Antibody design against an 8-oxo-dGTP diphosphatase

The target is 8-oxo-dGTP diphosphatase from Candidatus Komeilibacteria: MIEHETAQIGQKALILRNGKCLVLEGAAQPGTWDLPGGRINQGENPETALHRELQEELGIKKCTVGETFFYDLWYRPNKTTICLVASFVDIDREDFLMSHEHLQYAWITKEELKNYEFFTPIMSTMIQRAFEYHESKNNGN

The starting antibody Fv, numbered sequentially along each chain, is: VH: EVQLVQSGAEVKKPGSSVKVSCKASGYTDTSNVIHWVRQAPGQGLEWIGYISLKKGFAKYAQKFQGRVTLTSDKSTSTAYMELSSLRSEDTAVYYCARISGSKRGFNVWGQGTTVTVSS VL: DIQMTQSPSSLSASVGDRVTITCRASEHVDDFVSWYQQKPGKVPKLLIYNAKKLAEGVPSRFSGSGSGTDFTLTISSLQPEDVATYYCQHRYEVPFTFGQGTRLEIK

Backbone model:
Amino acid sequence: MIEHETAQIGQKALILRNGKCLVLEGAAQPGTWDLPGGRINQGENPETALHRELQEELGIKKCTVGETFFYDLWYRPNKTTICLVASFVDIDREDFLMSHEHLQYAWITKEELKNYEFFTPIMSTMIQRAFEYHESKNNGN
Amino acid sequence: EVQLVQSGAEVKKPGSSVKVSCKASGYTDTSNVIHWVRQAPGQGLEWIGYISLKKGFAKYAQKFQGRVTLTSDKSTSTAYMELSSLRSEDTAVYYCARISGSKRGFNVWGQGTTVTVSS
Amino acid sequence: DIQMTQSPSSLSASVGDRVTITCRASEHVDDFVSWYQQKPGKVPKLLIYNAKKLAEGVPSRFSGSGSGTDFTLTISSLQPEDVATYYCQHRYEVPFTFGQGTRLEIK
Repeated sequence: MIEHETAQIGQKALILRNGKCLVLEGAAQPGTWDLPGGRINQGENPETALHRELQEELGIKKCTVGETFFYDLWYRPNKTTICLVASFVDIDREDFLMSHEHLQYAWITKEELKNYEFFTPIMSTMIQRAFEYHESKNNGN
Repeated sequence: EVQLVQSGAEVKKPGSSVKVSCKASGYTDTSNVIHWVRQAPGQGLEWIGYISLKKGFAKYAQKFQGRVTLTSDKSTSTAYMELSSLRSEDTAVYYCARISGSKRGFNVWGQGTTVTVSS
Repeated sequence: DIQMTQSPSSLSASVGDRVTITCRASEHVDDFVSWYQQKPGKVPKLLIYNAKKLAEGVPSRFSGSGSGTDFTLTISSLQPEDVATYYCQHRYEVPFTFGQGTRLEIK
């Protein structure tokens, strides 16, 4: 019998400004980086969930959530699969109020991406593709 | 090159405190976190906690919560570990260590600081 | 907290032997596992990071394998200078606990 996949939904914010992408260093795993965002609570609207996460993690009160850009399944041995869903997000300010869950933030270039380790290589892939999309959009009007 | 240089050996009485320093040099890292690890004579490695030199934020292993205080001096790139209410079983070599570059393990270690707790 | 359990606690082998040391995590840790070599009187040295990747300057006879909960360090042909204690460590989430160590000796 074929069984359908189940997953929790983890939303990630691709925040790109001036050729750089915003990334966060995790306090629970120093040296490992993440994108802003988190899981959708049961029954919660996806856009509302991403706004909540950005407020909790960075103190952002106003942001614009764009199109869903990328998703992939993060298969984890002996743990629930996570569907990672990334959307572009525009923010109104960069003076963040960091939660205790993160040690610092960084604005990284495409060239610097190789110097950063993420909780899953899927995040590196989605950031790489986000840079490529913006380059293509700027070049190919 | 990235280096971690620690303060010298200490001999302490039970009930007292010790403060070990770890000076970092040659930084080109994406993270400014110093980890602390100890090793009692003939025993294995034991993770104590970490401190972010940039933020001053620290986390501790539960075993050490309440007895260890990690602090930092950002201007000198120095981390400090203070262990209070010393007991004889705290006799150990105390190391600082960090992750440097794209190698994602503790690839830089201080030379170790021997702390001896005796009457 | 995630515990790392190494096996065996100690072993003796001859020069040229293939040596295998295992490490089991009590919870899933992806590939966030490192292996360290510590020679008597010396500080630990990183051998393997991210389960399988060889650290700079480490001889190619050392290799790592595994993912999730079960990890292995292999020395393909034991050399006299490999006498040491070997530790695994996870860095999936703090505390970054170590295995209890495996003492390797030459027969």

All structures and effects of sequence changes described here are computed predictions, not measurements.

What happens with VH F57L and VL F32K? VH Phe57 rests against target Leu103, and VL Phe32 against target Gln29 and Glu117.

Result: Affinity is expected to stay about the same, so the parent sequence is kept. Leu57 still meets Leu103, and Lys32 forms a salt bridge with Glu117. VH Arg104 loses its own bridge to that glutamate, which may cancel any gain.

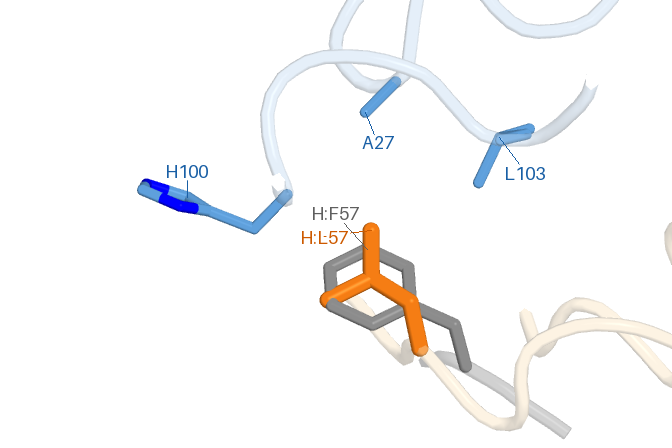
VH F57L near target Ala27, His100 and Leu103, with the old side chain gray, the new one orange and target residues blue. In every panel, a dashed line is a polar contact in that particular model; a bond that most other predictions lack is treated as absent in the text.

What about VH T30V with VH F57I, where Thr30 contacts target Tyr116 and Phe57 contacts target Leu103?

Result: Little change in affinity is expected, and neither change is adopted. Val30 has no stable contact, while Ile57 still reaches Leu103, suggesting that position 57 does not need an aromatic ring.

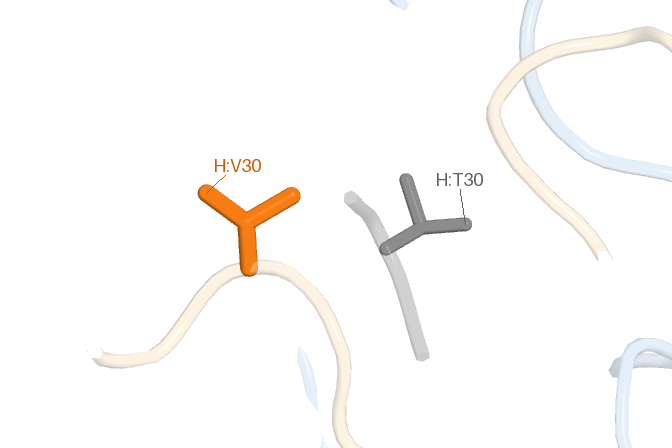
VH T30V, with the old binder overlaid on the new pose and no target residue close enough to draw.

How do VL V33L and VL F96W fare? Val33 makes no regular target contact, while Phe96 lies against target Gln29 and Pro30.

Result: The pair is expected to enhance affinity, and this design becomes the parent sequence. Trp96 keeps the same partners, and its broader ring may cover the proline better. Leu33 stays off the target but could help indirectly.

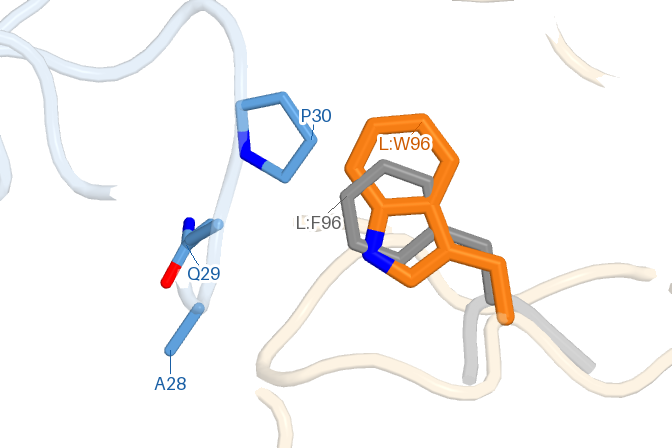
VL F96W beside target Ala28, Gln29 and Pro30.

What follows from VH Y50L and VL F32L? VH Tyr50 hydrogen bonds to the backbone of target Ala27 and contacts Pro30 and Leu103, while VL Phe32 touches target Glu117.

Result: This design is expected to reduce affinity and is set aside. Leu50 keeps the nonpolar contacts but has no hydroxyl for the hydrogen bond, a plausible cost. Leu32 touches target Gln29 instead of Glu117, and the pose shifts.

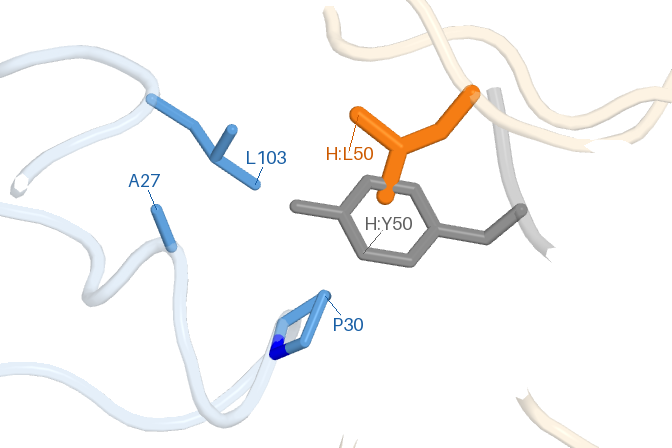
VH Y50L with target Ala27, Pro30 and Leu103.

What do VH T30I, S102T and F106L do? Thr30 only grazes target Trp33, Gln104 and Tyr116, and Ser102 and Phe106 have no lasting contact.

Result: Together they are expected to enhance affinity, and all are carried forward. Ile30 settles against target Asn115 and Tyr116, Thr102 also meets Asn115, and Leu106 stays off the target. The added carbon atoms at 30 and 102 may fill out this patch, though no change is tested alone.

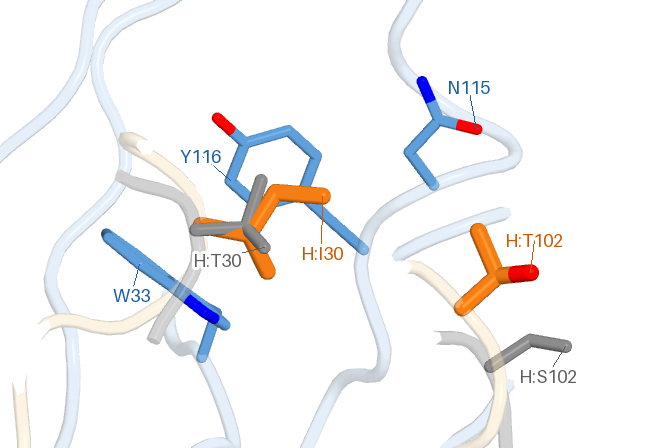
VH T30I and S102T with target Trp33, Asn115 and Tyr116.

What if VH Y50D, VH S52R and VL E93R are combined? VH Tyr50 holds target Ala27, Pro30 and Leu103, VH Ser52 brushes Leu103, and VL Glu93 forms a salt bridge with target Lys79.

Result: The combination is expected to reduce affinity greatly, so the parent sequence stands. No reliable pose emerges. Charges beside a nonpolar patch, or an arginine facing Lys79, could be responsible.

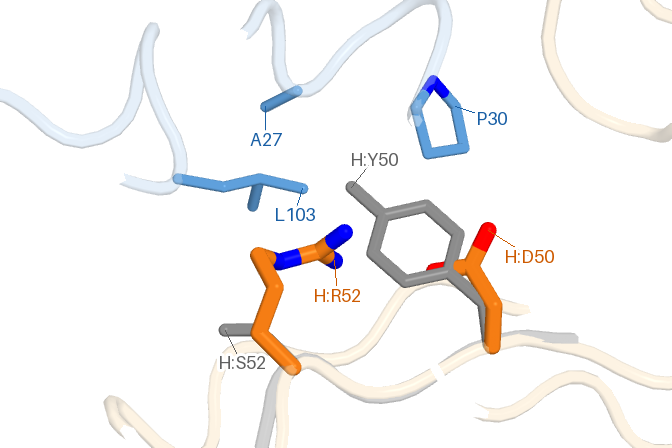
VH S52R and Y50D, overlaid on the parent's pose, near target Ala27, Pro30 and Leu103.

How does VH Y50I work with VH F57A? Both original rings lean on target Leu103, and Tyr50 also engages Ala27 and Pro30.

Result: A large reduction in affinity is expected, and the design is dropped. Ile50 retains Pro30 and Leu103 but loses the hydrogen bond, and Ala57 scarcely reaches target His102 and Leu103. Shrinking both residues probably leaves Leu103 poorly covered.

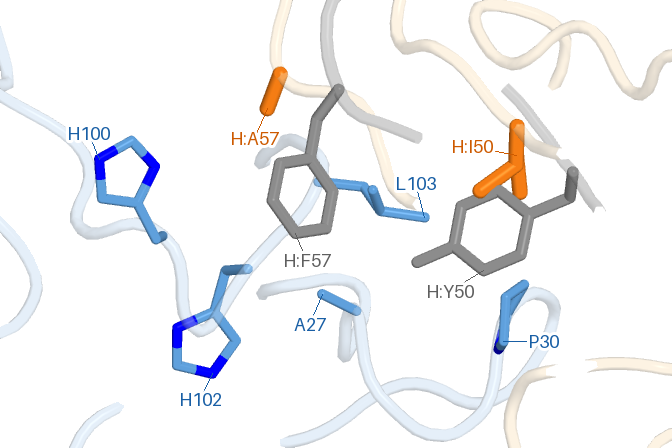
VH Y50I and F57A with target Ala27, Pro30, His100, His102 and Leu103.

What comes of VH I30T, VH R104K and VL W96Y? Ile30 contacts target Asn115 and Tyr116, Arg104 lies along target Glu117, and Trp96 covers target Pro30.

Result: These changes are expected to reduce affinity sharply and are not kept. The antibody cannot be placed with confidence, so contacts offer no explanation. Earlier designs tolerate Thr30, which casts suspicion on the other changes or the combination.

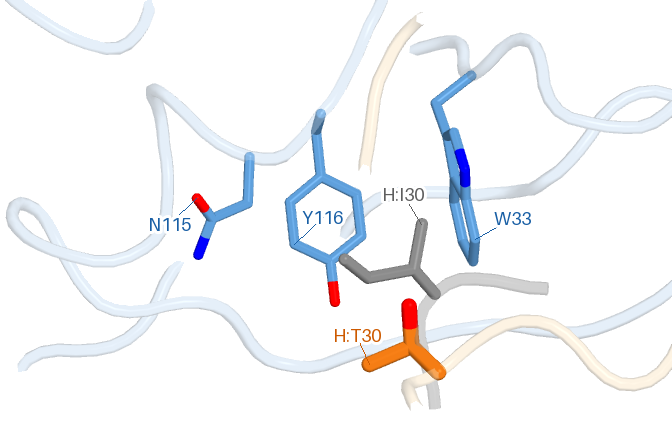
VH I30T, overlaid on the parent's pose, near target Trp33, Asn115 and Tyr116.

What is the effect of VH S31F and VH Y50V? Ser31 lightly touches target Glu25 and Gln104, and Tyr50 spans target Ala27, Pro30 and Leu103.

Result: Much weaker affinity is expected, leaving the parent sequence in place. Val50, probably too short for this site, reaches only Leu103, and Phe31 merely skims target Gln104 and Asn115. VH Lys55 also loses its hydrogen bonds to the target backbone at Ser99 and His102.

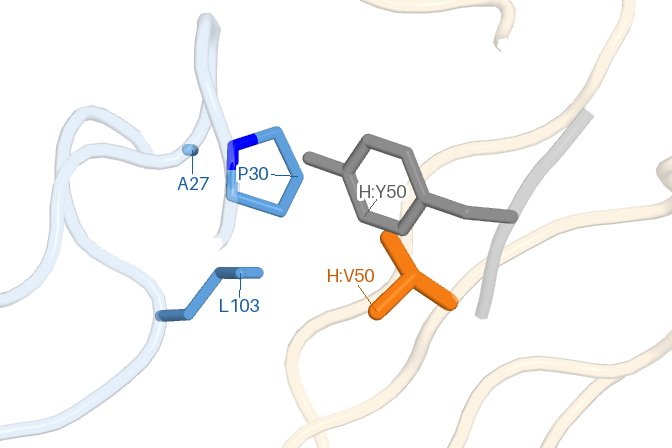
VH Y50V near target Ala27, Pro30 and Leu103.

What about VH D29F, VH Y50W and VL W96Q? Asp29 has no consistent target contact, whereas Tyr50 and Trp96 share target Pro30, with Tyr50 also reaching Ala27 and Leu103.

Result: The design is expected to reduce affinity markedly and is discarded. Its pose is uncertain, but replacing both rings around Pro30 may spoil the fit.

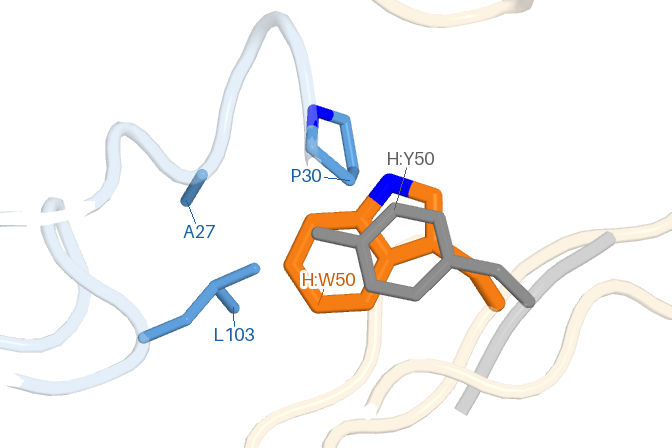
VH Y50W with target Ala27, Pro30 and Leu103.

How do VH N32M and VL W96I compare with the parent sequence? Asn32 just brushes target Gln104, and Trp96 rests on target Pro30.

Result: They are expected to reduce affinity substantially, so neither is retained. Neither new side chain holds a target contact. VL Arg91 and Tyr92 gain hydrogen bonds, but these apparently cannot make up for the ring lost from the proline.

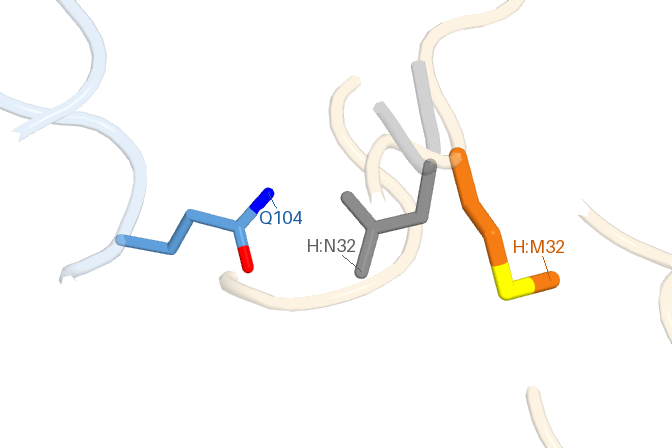
VH N32M near target Gln104.

What happens when VH Y50W accompanies VL H28L? Tyr50 contacts target Ala27, Pro30 and Leu103, and His28 sits against target Pro77.

Result: A steep fall in affinity is expected, with no dependable pose, and the parent sequence remains. Tryptophan is bulkier than tyrosine and lacks its hydroxyl, so a ring alone may not suffice at VH 50. Losing His28 could also contribute.

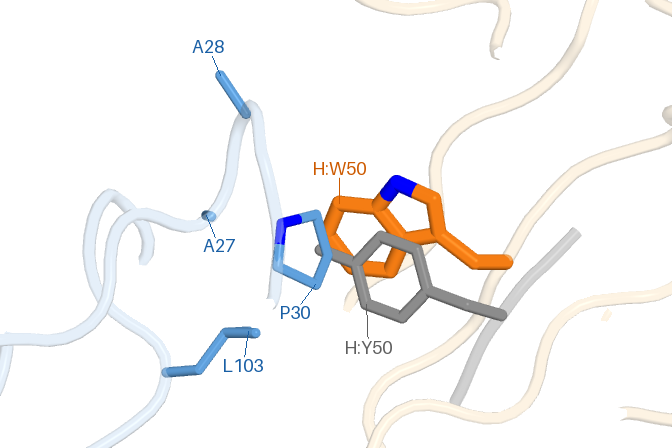
VH Y50W with target Ala27, Ala28, Pro30 and Leu103.

What do VH F57L and VL R91K bring? Phe57 contacts target Leu103, and Arg91 forms a salt bridge with target Glu117.

Result: The pair is expected to reduce affinity and is left behind. Both interactions survive, so the contacts do not explain the decline. Lysine may be a poorer match for the carboxylate than arginine's broad, flat tip.

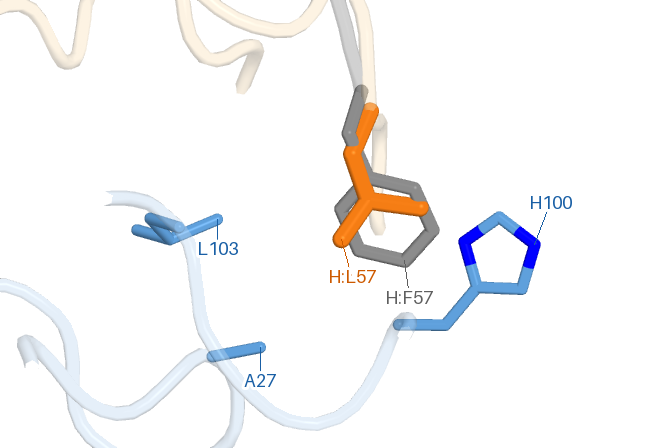
VH F57L beside target Ala27, His100 and Leu103.

What if VH I30E is paired with VL R91D? Ile30 lies against target Asn115 and Tyr116, and Arg91 pairs with target Glu117.

Result: This is expected to reduce affinity severely, and the parent sequence is unchanged. Glu30 gives up its packing for a backbone hydrogen bond to target Gln104, and Asp91 only grazes target Gln29. VL Lys53 takes up a salt bridge with Glu117, but the added acids seem ill suited to this surface.

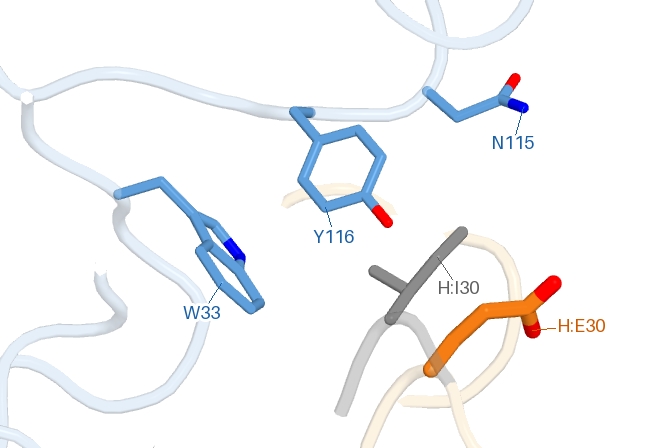
VH I30E with target Trp33, Asn115 and Tyr116.

How does VH V33N fare with VH F57L? Val33 contacts target Pro30, and Phe57 contacts target Leu103.

Result: The changes are expected to enhance affinity, and both are adopted. Asn33 hydrogen bonds to target Glu25, Leu57 meets target His100 as well as Leu103, and VH Ser52 closes onto Leu103. F57L brings no gain in its earlier pairings, so the asparagine's bond is a plausible, though unproven, cause.

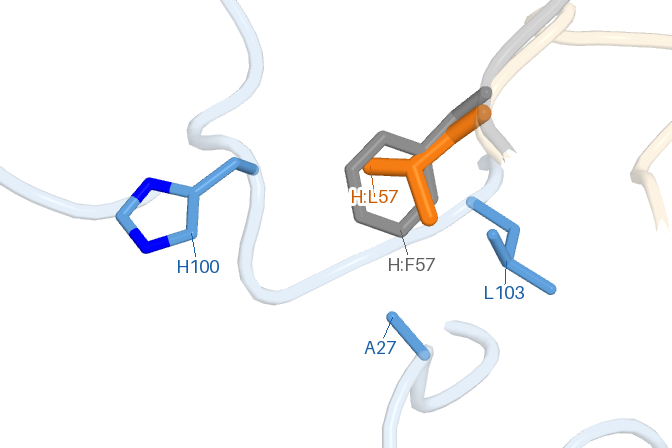
VH F57L near target Ala27, His100 and Leu103.

This last design is the best overall, with a confidently modelled interface and affinity expected to be far above that of the start. It carries VH T30I, V33N, F57L, S102T and F106L, plus VL V33L and F96W.

Its sequence is: VH: EVQLVQSGAEVKKPGSSVKVSCKASGYTDISNNIHWVRQAPGQGLEWIGYISLKKGLAKYAQKFQGRVTLTSDKSTSTAYMELSSLRSEDTAVYYCARISGTKRGLNVWGQGTTVTVSS VL: DIQMTQSPSSLSASVGDRVTITCRASEHVDDFLSWYQQKPGKVPKLLIYNAKKLAEGVPSRFSGSGSGTDFTLTISSLQPEDVATYYCQHRYEVPWTFGQGTRLEIK

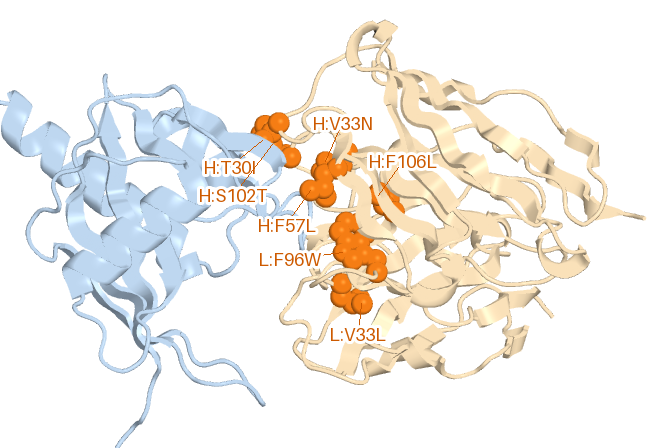
The final complex, with the target pale blue, the antibody pale orange and side chains that differ from the start as orange spheres.

What does this target want from a binder? The predictions favor rings around target Pro30: tryptophan at VL 96, and tyrosine at VH 50, whose hydroxyl can also bond to the Ala27 backbone. Target Leu103 suits a sizeable nonpolar residue at VH 57, and the Asn115 and Tyr116 patch suits isoleucine at VH 30 with threonine at VH 102. Among polar contacts, they favor hydrogen bonding side chains at VH 31 and 33 for target Glu25, and arginines at VL 91 and VH 104 beside target Glu117.

Because changes always come in groups, individual roles remain inferences. Still, the predictions argue against replacing VH Tyr50 or VL Trp96, shrinking VH 57 to alanine, or putting acids at VH 30 and VL 91.